Client: The target is a phage protein from Lactobacillaceae: MSKSEIFKKAWVLAKAGAVRFGGSSKDYFAASLKIVYAIPATFVLDVASSNHKPAWCARITGLDKRYGFKREFVNGGNGHWELADGVYNWGRGSKREYLIVSNGNAHVVYDDDVKLMFA

The starting minibinder is: SRRRRTVGLDGDEVVEYDEDDPNEAQRAFQRIYDRLRRSGNPSNSTVRRLRAQLQRAAAVFPDRAARDPDAAGALLFFYVAIAKLGAILRRNQ

The two are predicted to dock like this:
Amino acid sequence: MSKSEIFKKAWVLAKAGAVRFGGSSKDYFAASLKIVYAIPATFVLDVASSNHKPAWCARITGLDKRYGFKREFVNGGNGHWELADGVYNWGRGSKREYLIVSNGNAHVVYDDDVKLMFA
Amino acid sequence: SRRRRTVGLDGDEVVEYDEDDPNEAQRAFQRIYDRLRRSGNPSNSTVRRLRAQLQRAAAVFPDRAARDPDAAGALLFFYVAIAKLGAILRRNQ
């Protein structure tokens, strides 16, 4: 997460704090920064998606005897997802990829690699 | 989990809360924090004890803050309260 994104998120949180607990956003900014800095970075997966050829994204949670992997689809998105640490499978049409997300960075991996990680 | 904890000032009635419920925890600590502020001149022992309880309560929620606005809000309250109690202790040194 860039410093600009951190400060933007911290101000959003500080404004909500002032609404909820009273005072001004300034009173909450330092605490808001501490909260946002402690949040693990996410990776933004942003891919083409349409009604005709929709993109999808799922977190891999384990192995499955029938389907190869247990998958939990990531809600919302429509081609745009903020992914926390984990192993993911996404696709669109015939395109398929597996990703390892760690601290806001993604690495493409292959099904054999994922199988070994969950063995 | 039904992990119930209590928070209170020395010699005072305590408030029970669910440790994992950010709204219930925040409300319990708000009540006790406001009582401490109204007391005028709390002892350093009382201030340190409440700060320690706030620090314990705050430790529950950091991993949840990204996905749970209630956890983020509770953390925000706890961190501000911890800082304000620290300022009282520094003034009393």

Consultant: Every structure here, and every rise, fall or lack of change in binding, is a computational estimate rather than a measurement.

Client: Which direction does binding move with A65P+L75A+L76K+Y79W in the binder?

Consultant: Downward, by prediction, so the starting design remains our reference. Its Leu76 nestles against target Tyr28, Ala31, Ser32 and Ile35, and its Leu75 and Tyr79 also meet Ile35. The mutant has no reliable placement. Putting charged lysine on this largely nonpolar patch is one plausible cause.

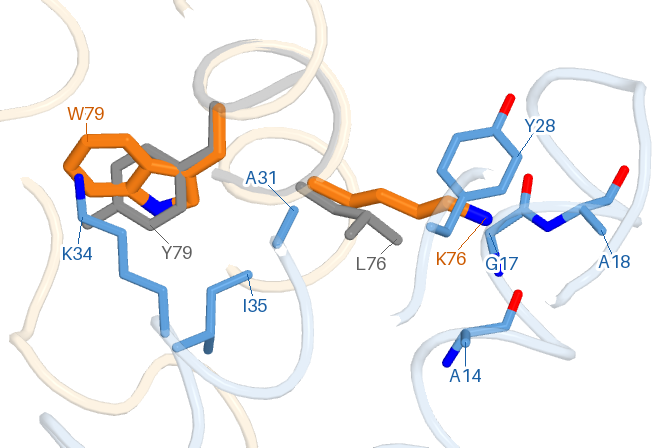
Y79W and L76K overlaid on the reference pose near target Tyr28, Ala31 and Ile35, with old side chains gray, new ones orange and target residues blue. Throughout, dashed lines are the polar contacts of just the one model drawn; the text goes by what most predictions agree on, which may be fewer bonds.

Client: Does L76Q+Y79M disrupt the binder's association with the target?

Consultant: Yes, predicted association is disrupted, and the docking becomes uncertain. Glutamine makes position 76 polar, while methionine removes the ring lying against target Ala31, Lys34 and Ile35. Either could be costly.

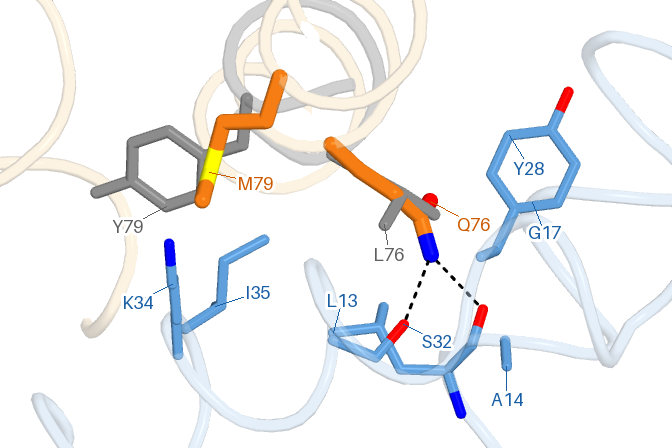
L76Q and Y79M near target Tyr28, Lys34 and Ile35.

Client: Would Q26H+Q30R+A65L+L76K be a gain or a loss for binding?

Consultant: A predicted loss, with no clear binding arrangement. Binder Gln26 rests on target Phe21, whereas Gln30 and Ala65 only graze the target. Replacing the well-packed Leu76 is again a suspect, though it never changes alone here.

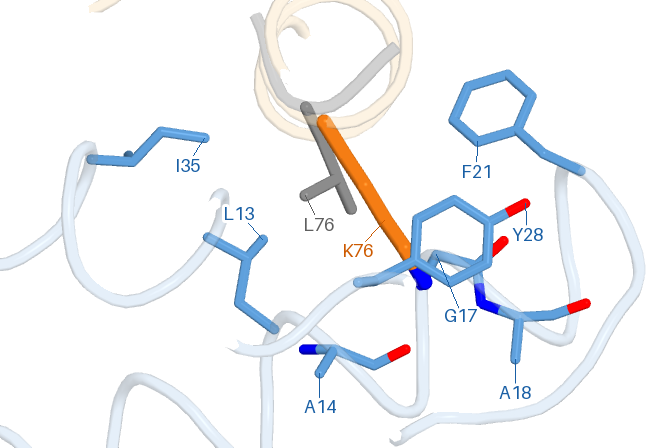
L76K overlaid on the reference pose near target Leu13, Tyr28 and Ile35.

Client: Which way does binding go with G73F+L75F+F77Y+V80M?

Consultant: Sharply upward in the prediction, making this the new reference. Binder Gly73 hardly reaches the target, but Phe73 covers target Ala16, Gly17, Arg20 and Phe21. Small alanine and glycine residues on a helix leave room for a ring, which may explain the fit.

Binder Phe75 adds target Lys34 to its Ile35 contact, Tyr77 stays on target Phe21, and Met80 extends from target Tyr28 to Asp27. Binder Lys84 also gains a salt bridge to that aspartate. The credit belongs to the four swaps as a group.

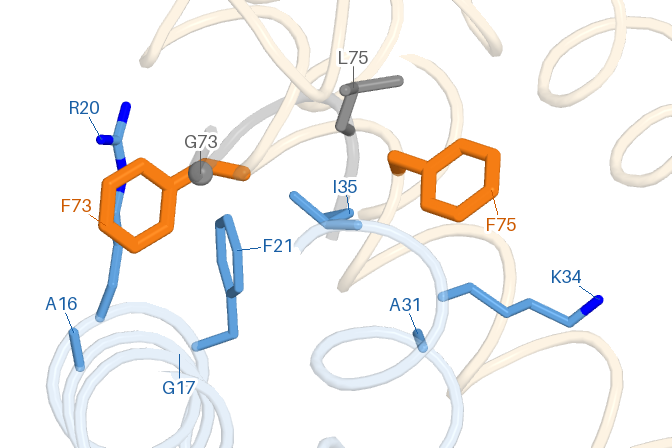
G73F and L75F beside target Ala16, Gly17, Arg20, Phe21, Lys34 and Ile35.

Client: Does N23D+D34E disrupt association?

Consultant: No, modelled association is essentially unaffected, and the reference stays. Binder Asp23 turns asparagine's glancing contact with target Arg20 into a salt bridge, while position 34 remains off the interface. Perhaps the charge pair merely repays the cost of shedding water.

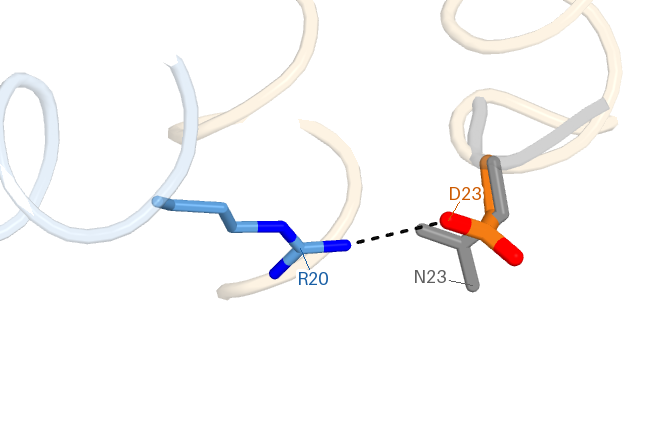
N23D beside target Arg20.

Client: Is A72I+F73A+L76V+M80A a gain or a loss?

Consultant: A large computed loss. Binder Ile72 reaches target Leu13 and Ile39, but the other swaps shrink side chains. Position 73 gives up target Ala16 and Gly17, position 76 loses Leu13, Ala31 and Ser32 while picking up Tyr28, and position 80 loses Asp27. The binder shifts, and its new contacts apparently cannot compensate.

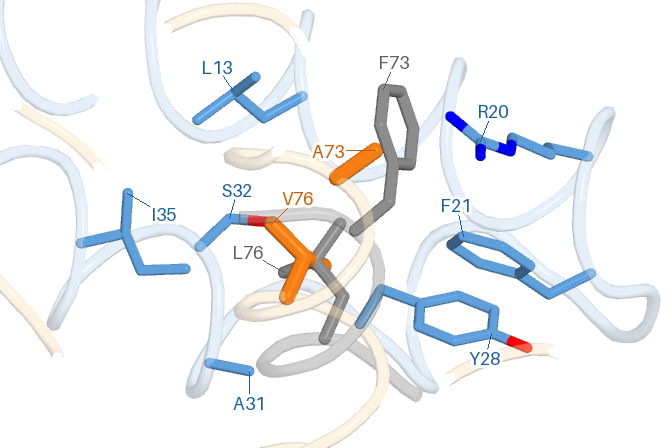
L76V and F73A near target Arg20, Phe21, Tyr28 and Ile35.

Client: Where does Q26F+F75V+Y77H+Y79I take binding?

Consultant: Far downward, as modelled, without a dependable pose. The swaps alter two binder residues on target Phe21 and remove both rings beside target Lys34. Valine and isoleucine have shorter reach and favor helices less than leucine does, which may contribute.

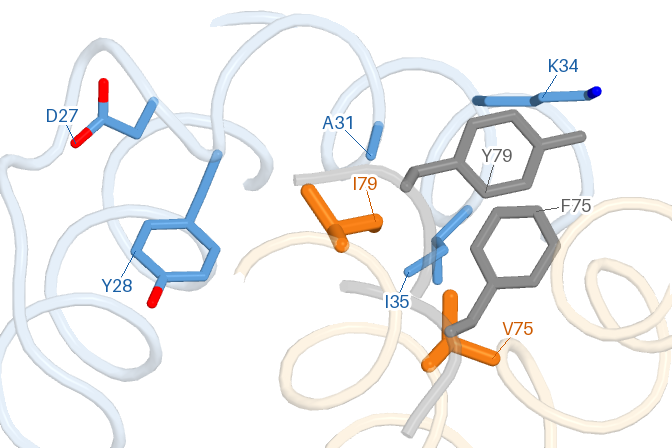
F75V and Y79I near target Ala31, Lys34 and Ile35.

Client: Does Q30R+R67H+A72L+F73Y disrupt association?

Consultant: Yes, severely, according to the prediction. Binder Arg30 now leans on target Phe21, and Leu72 on target Leu13 and Ile35. However, Tyr73 loses target Gly17, His67 makes no lasting contact, and binder Ala65 and Ala66 let go. Tyrosine's hydroxyl may fit poorly where phenylalanine sits, but that effect is not isolated.

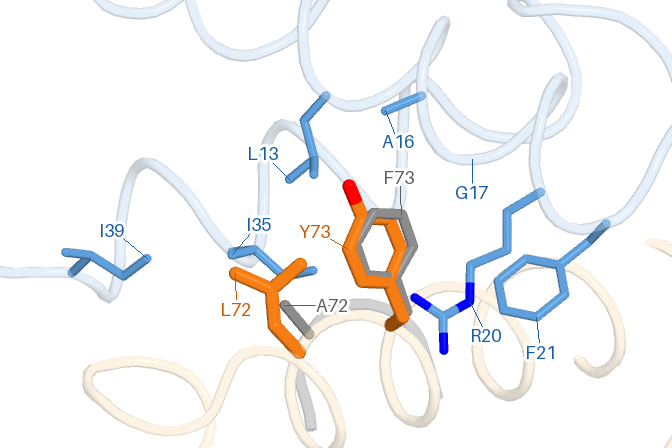
F73Y and A72L near target Leu13, Gly17, Phe21 and Ile35.

Client: Would Q26W+F73I+F75I+L76Q help or hurt binding?

Consultant: It is predicted to hurt badly, leaving the placement unresolved. Binder Phe73 and Leu76 cover much of the target's nonpolar face. Trading one for a branched side chain and the other for a polar one probably spoils that fit.

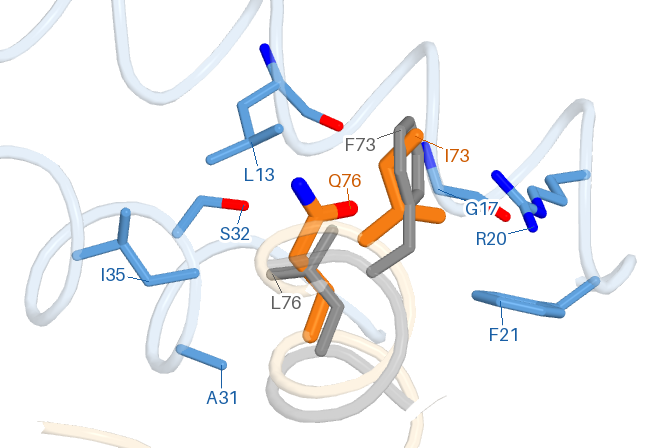
L76Q and F73I overlaid on the reference pose near target Gly17, Phe21 and Ile35.

Client: Which direction does binding move with A65M+A66L+L76Y+K84Y?

Consultant: Steeply downward in the model, with no trustworthy pose. Binder Ala65, Ala66 and Leu76 already touch target Ile35 or nearby residues, so larger replacements may crowd the interface. Tyr84 also lacks the charge to pair with target Asp27.

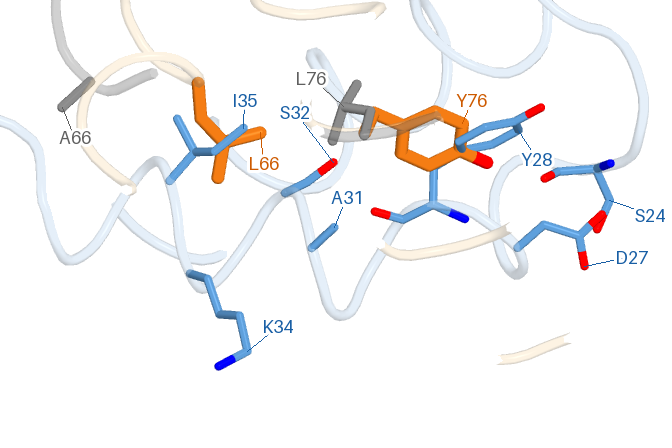
L76Y and A66L overlaid on the reference pose near target Tyr28, Ala31 and Ile35.

Client: Does N23S+Q26F+A72Q+L76Y interfere with association?

Consultant: Yes, computed association suffers greatly, and no convincing complex emerges. Binder Asn23 and Ala72 make only marginal contacts, so suspicion falls more on the rings replacing Gln26, beside target Phe21, and the closely surrounded Leu76.

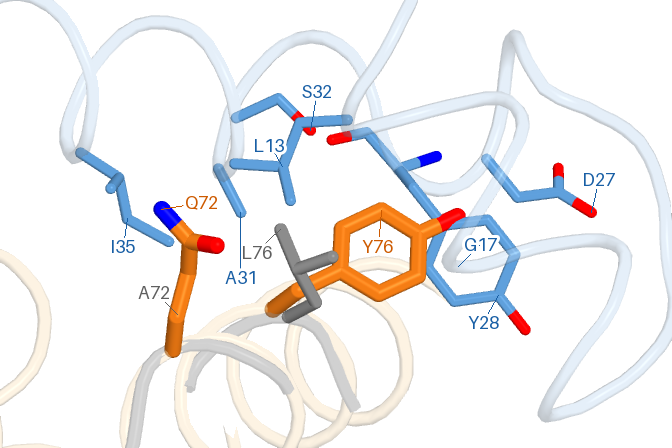
L76Y and A72Q overlaid on the reference pose near target Leu13, Ala31 and Ile35.

Client: Would Q30Y+Y77W be a gain or a loss?

Consultant: A loss, by prediction. Binder Trp77 meets target Phe21 just as tyrosine does, while Tyr30 loses glutamine's faint touch there. The larger rings win no new partners, but the contacts do not really explain the decline.

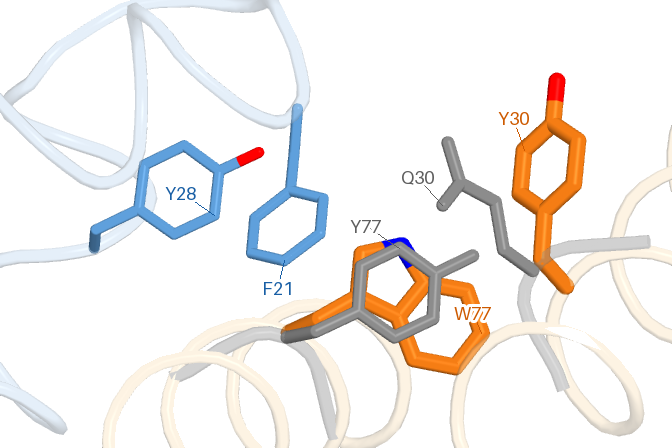
Y77W and Q30Y near target Phe21 and Tyr28.

Client: How does binding move with F73M+F75M+Y79E+K84L?

Consultant: Strongly downward, the prediction says, and the pose is indeterminate. The binder gives up three contacting rings and its salt bridge to target Asp27. Glu79 could in principle pair with target Lys34, but is probably a poor cover for the neighboring Ala31.

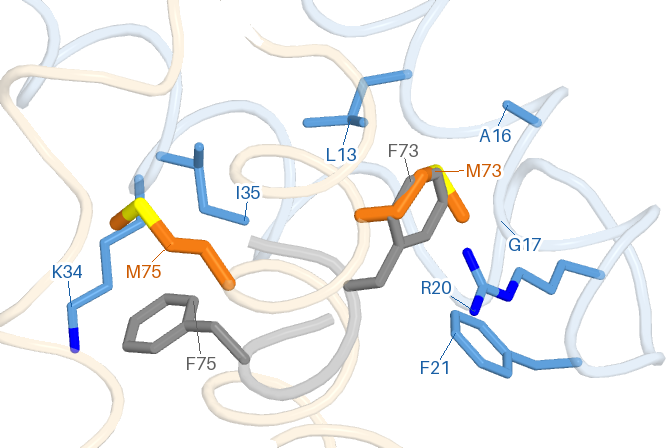
F73M and F75M near target Gly17, Phe21, Lys34 and Ile35.

Client: Does P69E+F75L disrupt association?

Consultant: No, predicted association is promoted, and this becomes the reference. Restored binder Leu75 keeps target Ile35 but drops Lys34, and neither proline nor glutamate at 69 has a steady contact.

The gains appear elsewhere: binder Asp70 forms a salt bridge with target Arg20, Gln30 hydrogen-bonds to the backbone of target Phe21, and Phe73 reaches target Leu13. Meanwhile, binder Ala65 and Ala66 disengage. Removing the rigid proline or the bulky ring may let the third helix settle differently.

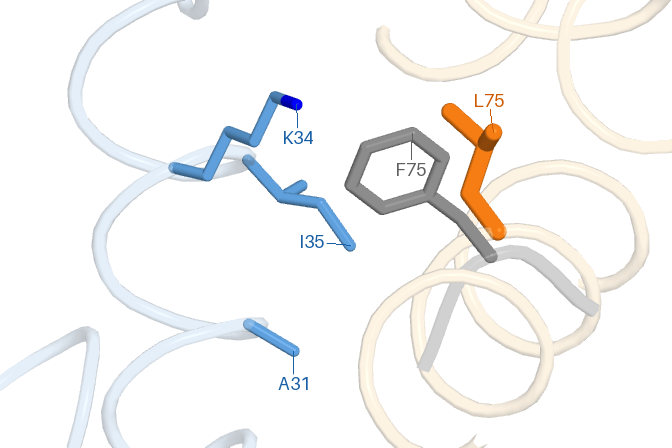
F75L beside target Ala31, Lys34 and Ile35.

Client: Is L75F+Y79N+M80F+K84H a gain or a loss?

Consultant: A heavy predicted loss, with the docking in doubt. Phe75 is tolerated in the previous reference, so the other swaps seem likelier causes. They remove the binder's ring on target Ala31, Lys34 and Ile35, its flexible methionine on target Asp27 and Tyr28, and its lysine paired with Asp27.

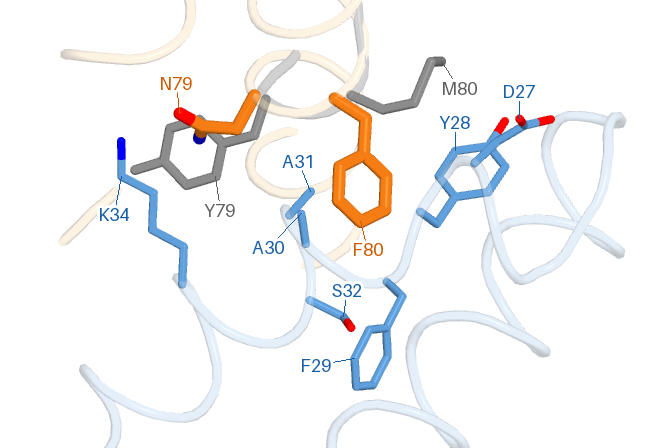
M80F and Y79N overlaid on the reference pose near target Asp27, Tyr28 and Lys34.

Client: Which direction does Q26K+D70M+Y79H+K84Y push binding?

Consultant: A long way downward, as computed, with no settled placement. Replacing binder Asp70 and Lys84 removes the charges that pair with target Arg20 and Asp27. That is a plausible cost, although the packing at binder positions 26 and 79 may suffer too.

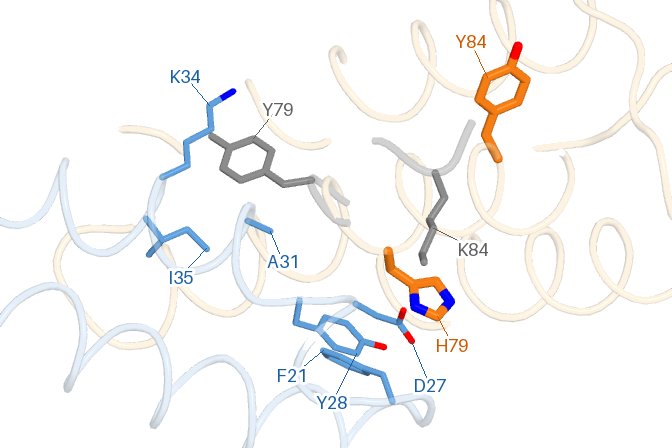
Y79H and K84Y overlaid on the reference pose near target Asp27, Ala31 and Lys34.

Client: Does Q30V+Y77L disrupt association?

Consultant: Yes, modelled association is greatly weakened. Binder Val30 cannot make glutamine's side-chain hydrogen bond to the backbone of target Phe21, though Leu77 still touches that residue. Binder Asn23 and Asp70 both release target Arg20, and Phe73 loses target Leu13. Fresh packing by binder Ala66 and Met80 seems a poor substitute for those links.

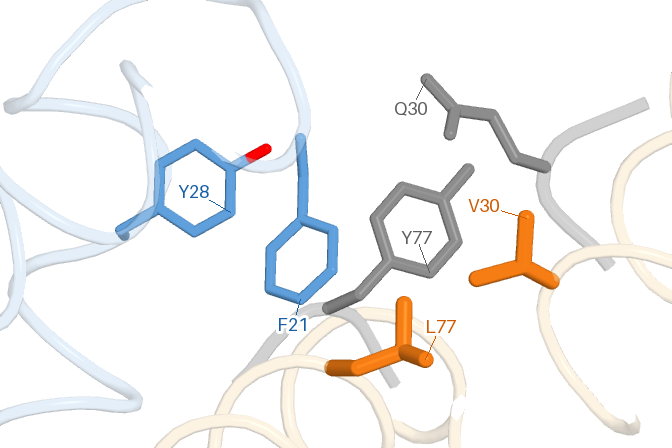
Y77L and Q30V near target Phe21 and Tyr28.

Client: Would D70Q+F73Q+L76F+Y79W be a gain or a loss?

Consultant: A computed loss, in a different pose. Binder Gln70 and Gln73 lose hold of the target, while Trp79 keeps tyrosine's partners. Phe76 moves onto target Ala16 and Gly17, formerly under binder Phe73, keeping target Leu13 but abandoning Tyr28, Ala31, Ser32 and Ile35. That suggests the patch around target Gly17 welcomes a nonpolar ring.

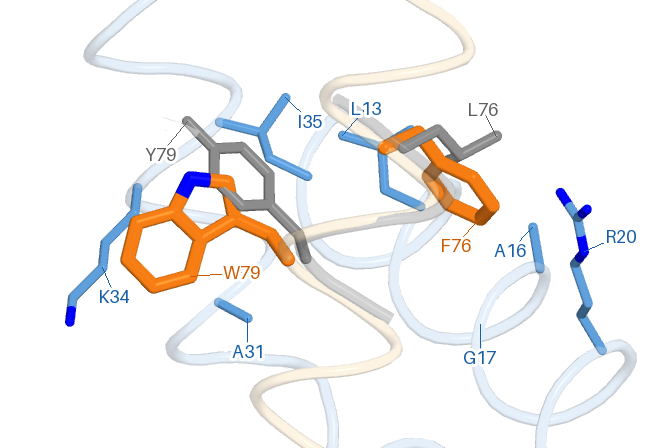
L76F and Y79W, with the old binder overlaid on the new pose, near target Ala16, Gly17 and Ile35.

Client: Which way does binding move with D70Y+F73Y+L76K+K84R?

Consultant: Far downward by prediction, without a credible pose. Arg84 preserves the binder's charge there, but Tyr70 cannot form the salt bridge to target Arg20. Tyr73 and Lys76 also bring a hydroxyl and a charge to the nonpolar center, probably compounding the loss.

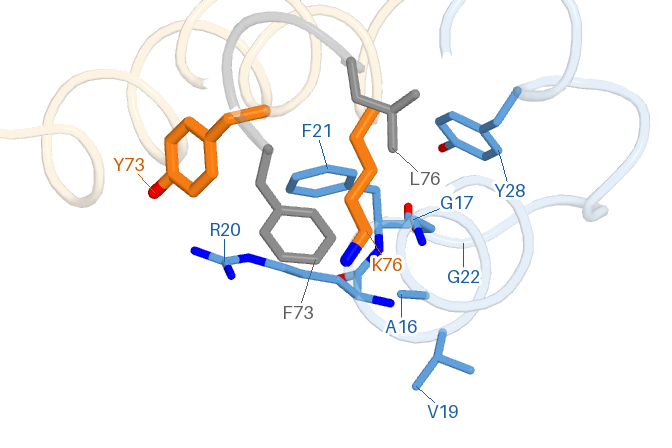
F73Y and L76K overlaid on the reference pose near target Gly17, Arg20, Phe21 and Tyr28.

Client: Which design comes out best?

Consultant: The one carrying P69E+G73F+F77Y+V80M relative to the start, with Leu75 restored. Its interface is confidently modelled and its predicted binding is far better. Its sequence is: SRRRRTVGLDGDEVVEYDEDDPNEAQRAFQRIYDRLRRSGNPSNSTVRRLRAQLQRAAAVFPDRAARDEDAAFALLYFYMAIAKLGAILRRNQ

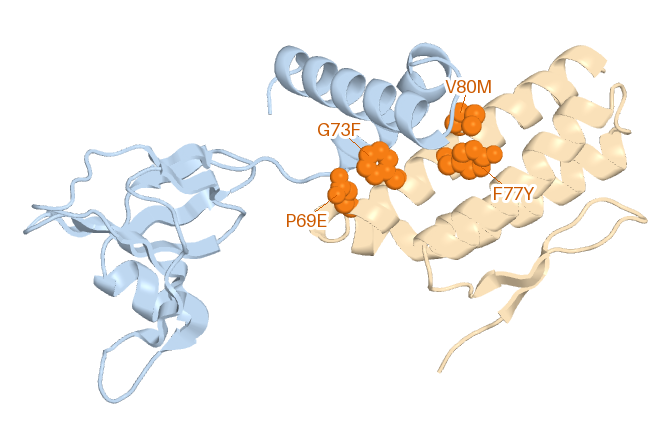
The final complex, with the target pale blue, the binder pale orange and side chains that differ from the start as orange spheres.

Client: What does this target want from a binder?

Consultant: The predictions favor a close-fitting nonpolar center, supplied by the binder's third helix. Phenylalanine at 73 covers target Leu13, Ala16, Gly17, Arg20 and Phe21, while leucine at 76 fits among target Leu13, Tyr28, Ala31, Ser32 and Ile35. Around them, binder Leu75 and Tyr79 meet target Ile35, Tyr77 and Gln26 meet target Phe21, and flexible Met80 spans target Asp27 and Tyr28.

At the edges, they favor complementary polar groups: binder Asp70 and Asn23 for target Arg20, Lys84 for target Asp27, and Gln30 for the backbone of target Phe21.

They disfavor charged, polar, smaller or bulkier replacements at 76, giving up phenylalanine at 73, and stripping away those edge partners. An extra ring or salt bridge does not guarantee a gain. Since every mutant combines swaps, these preferences are inferences about each position.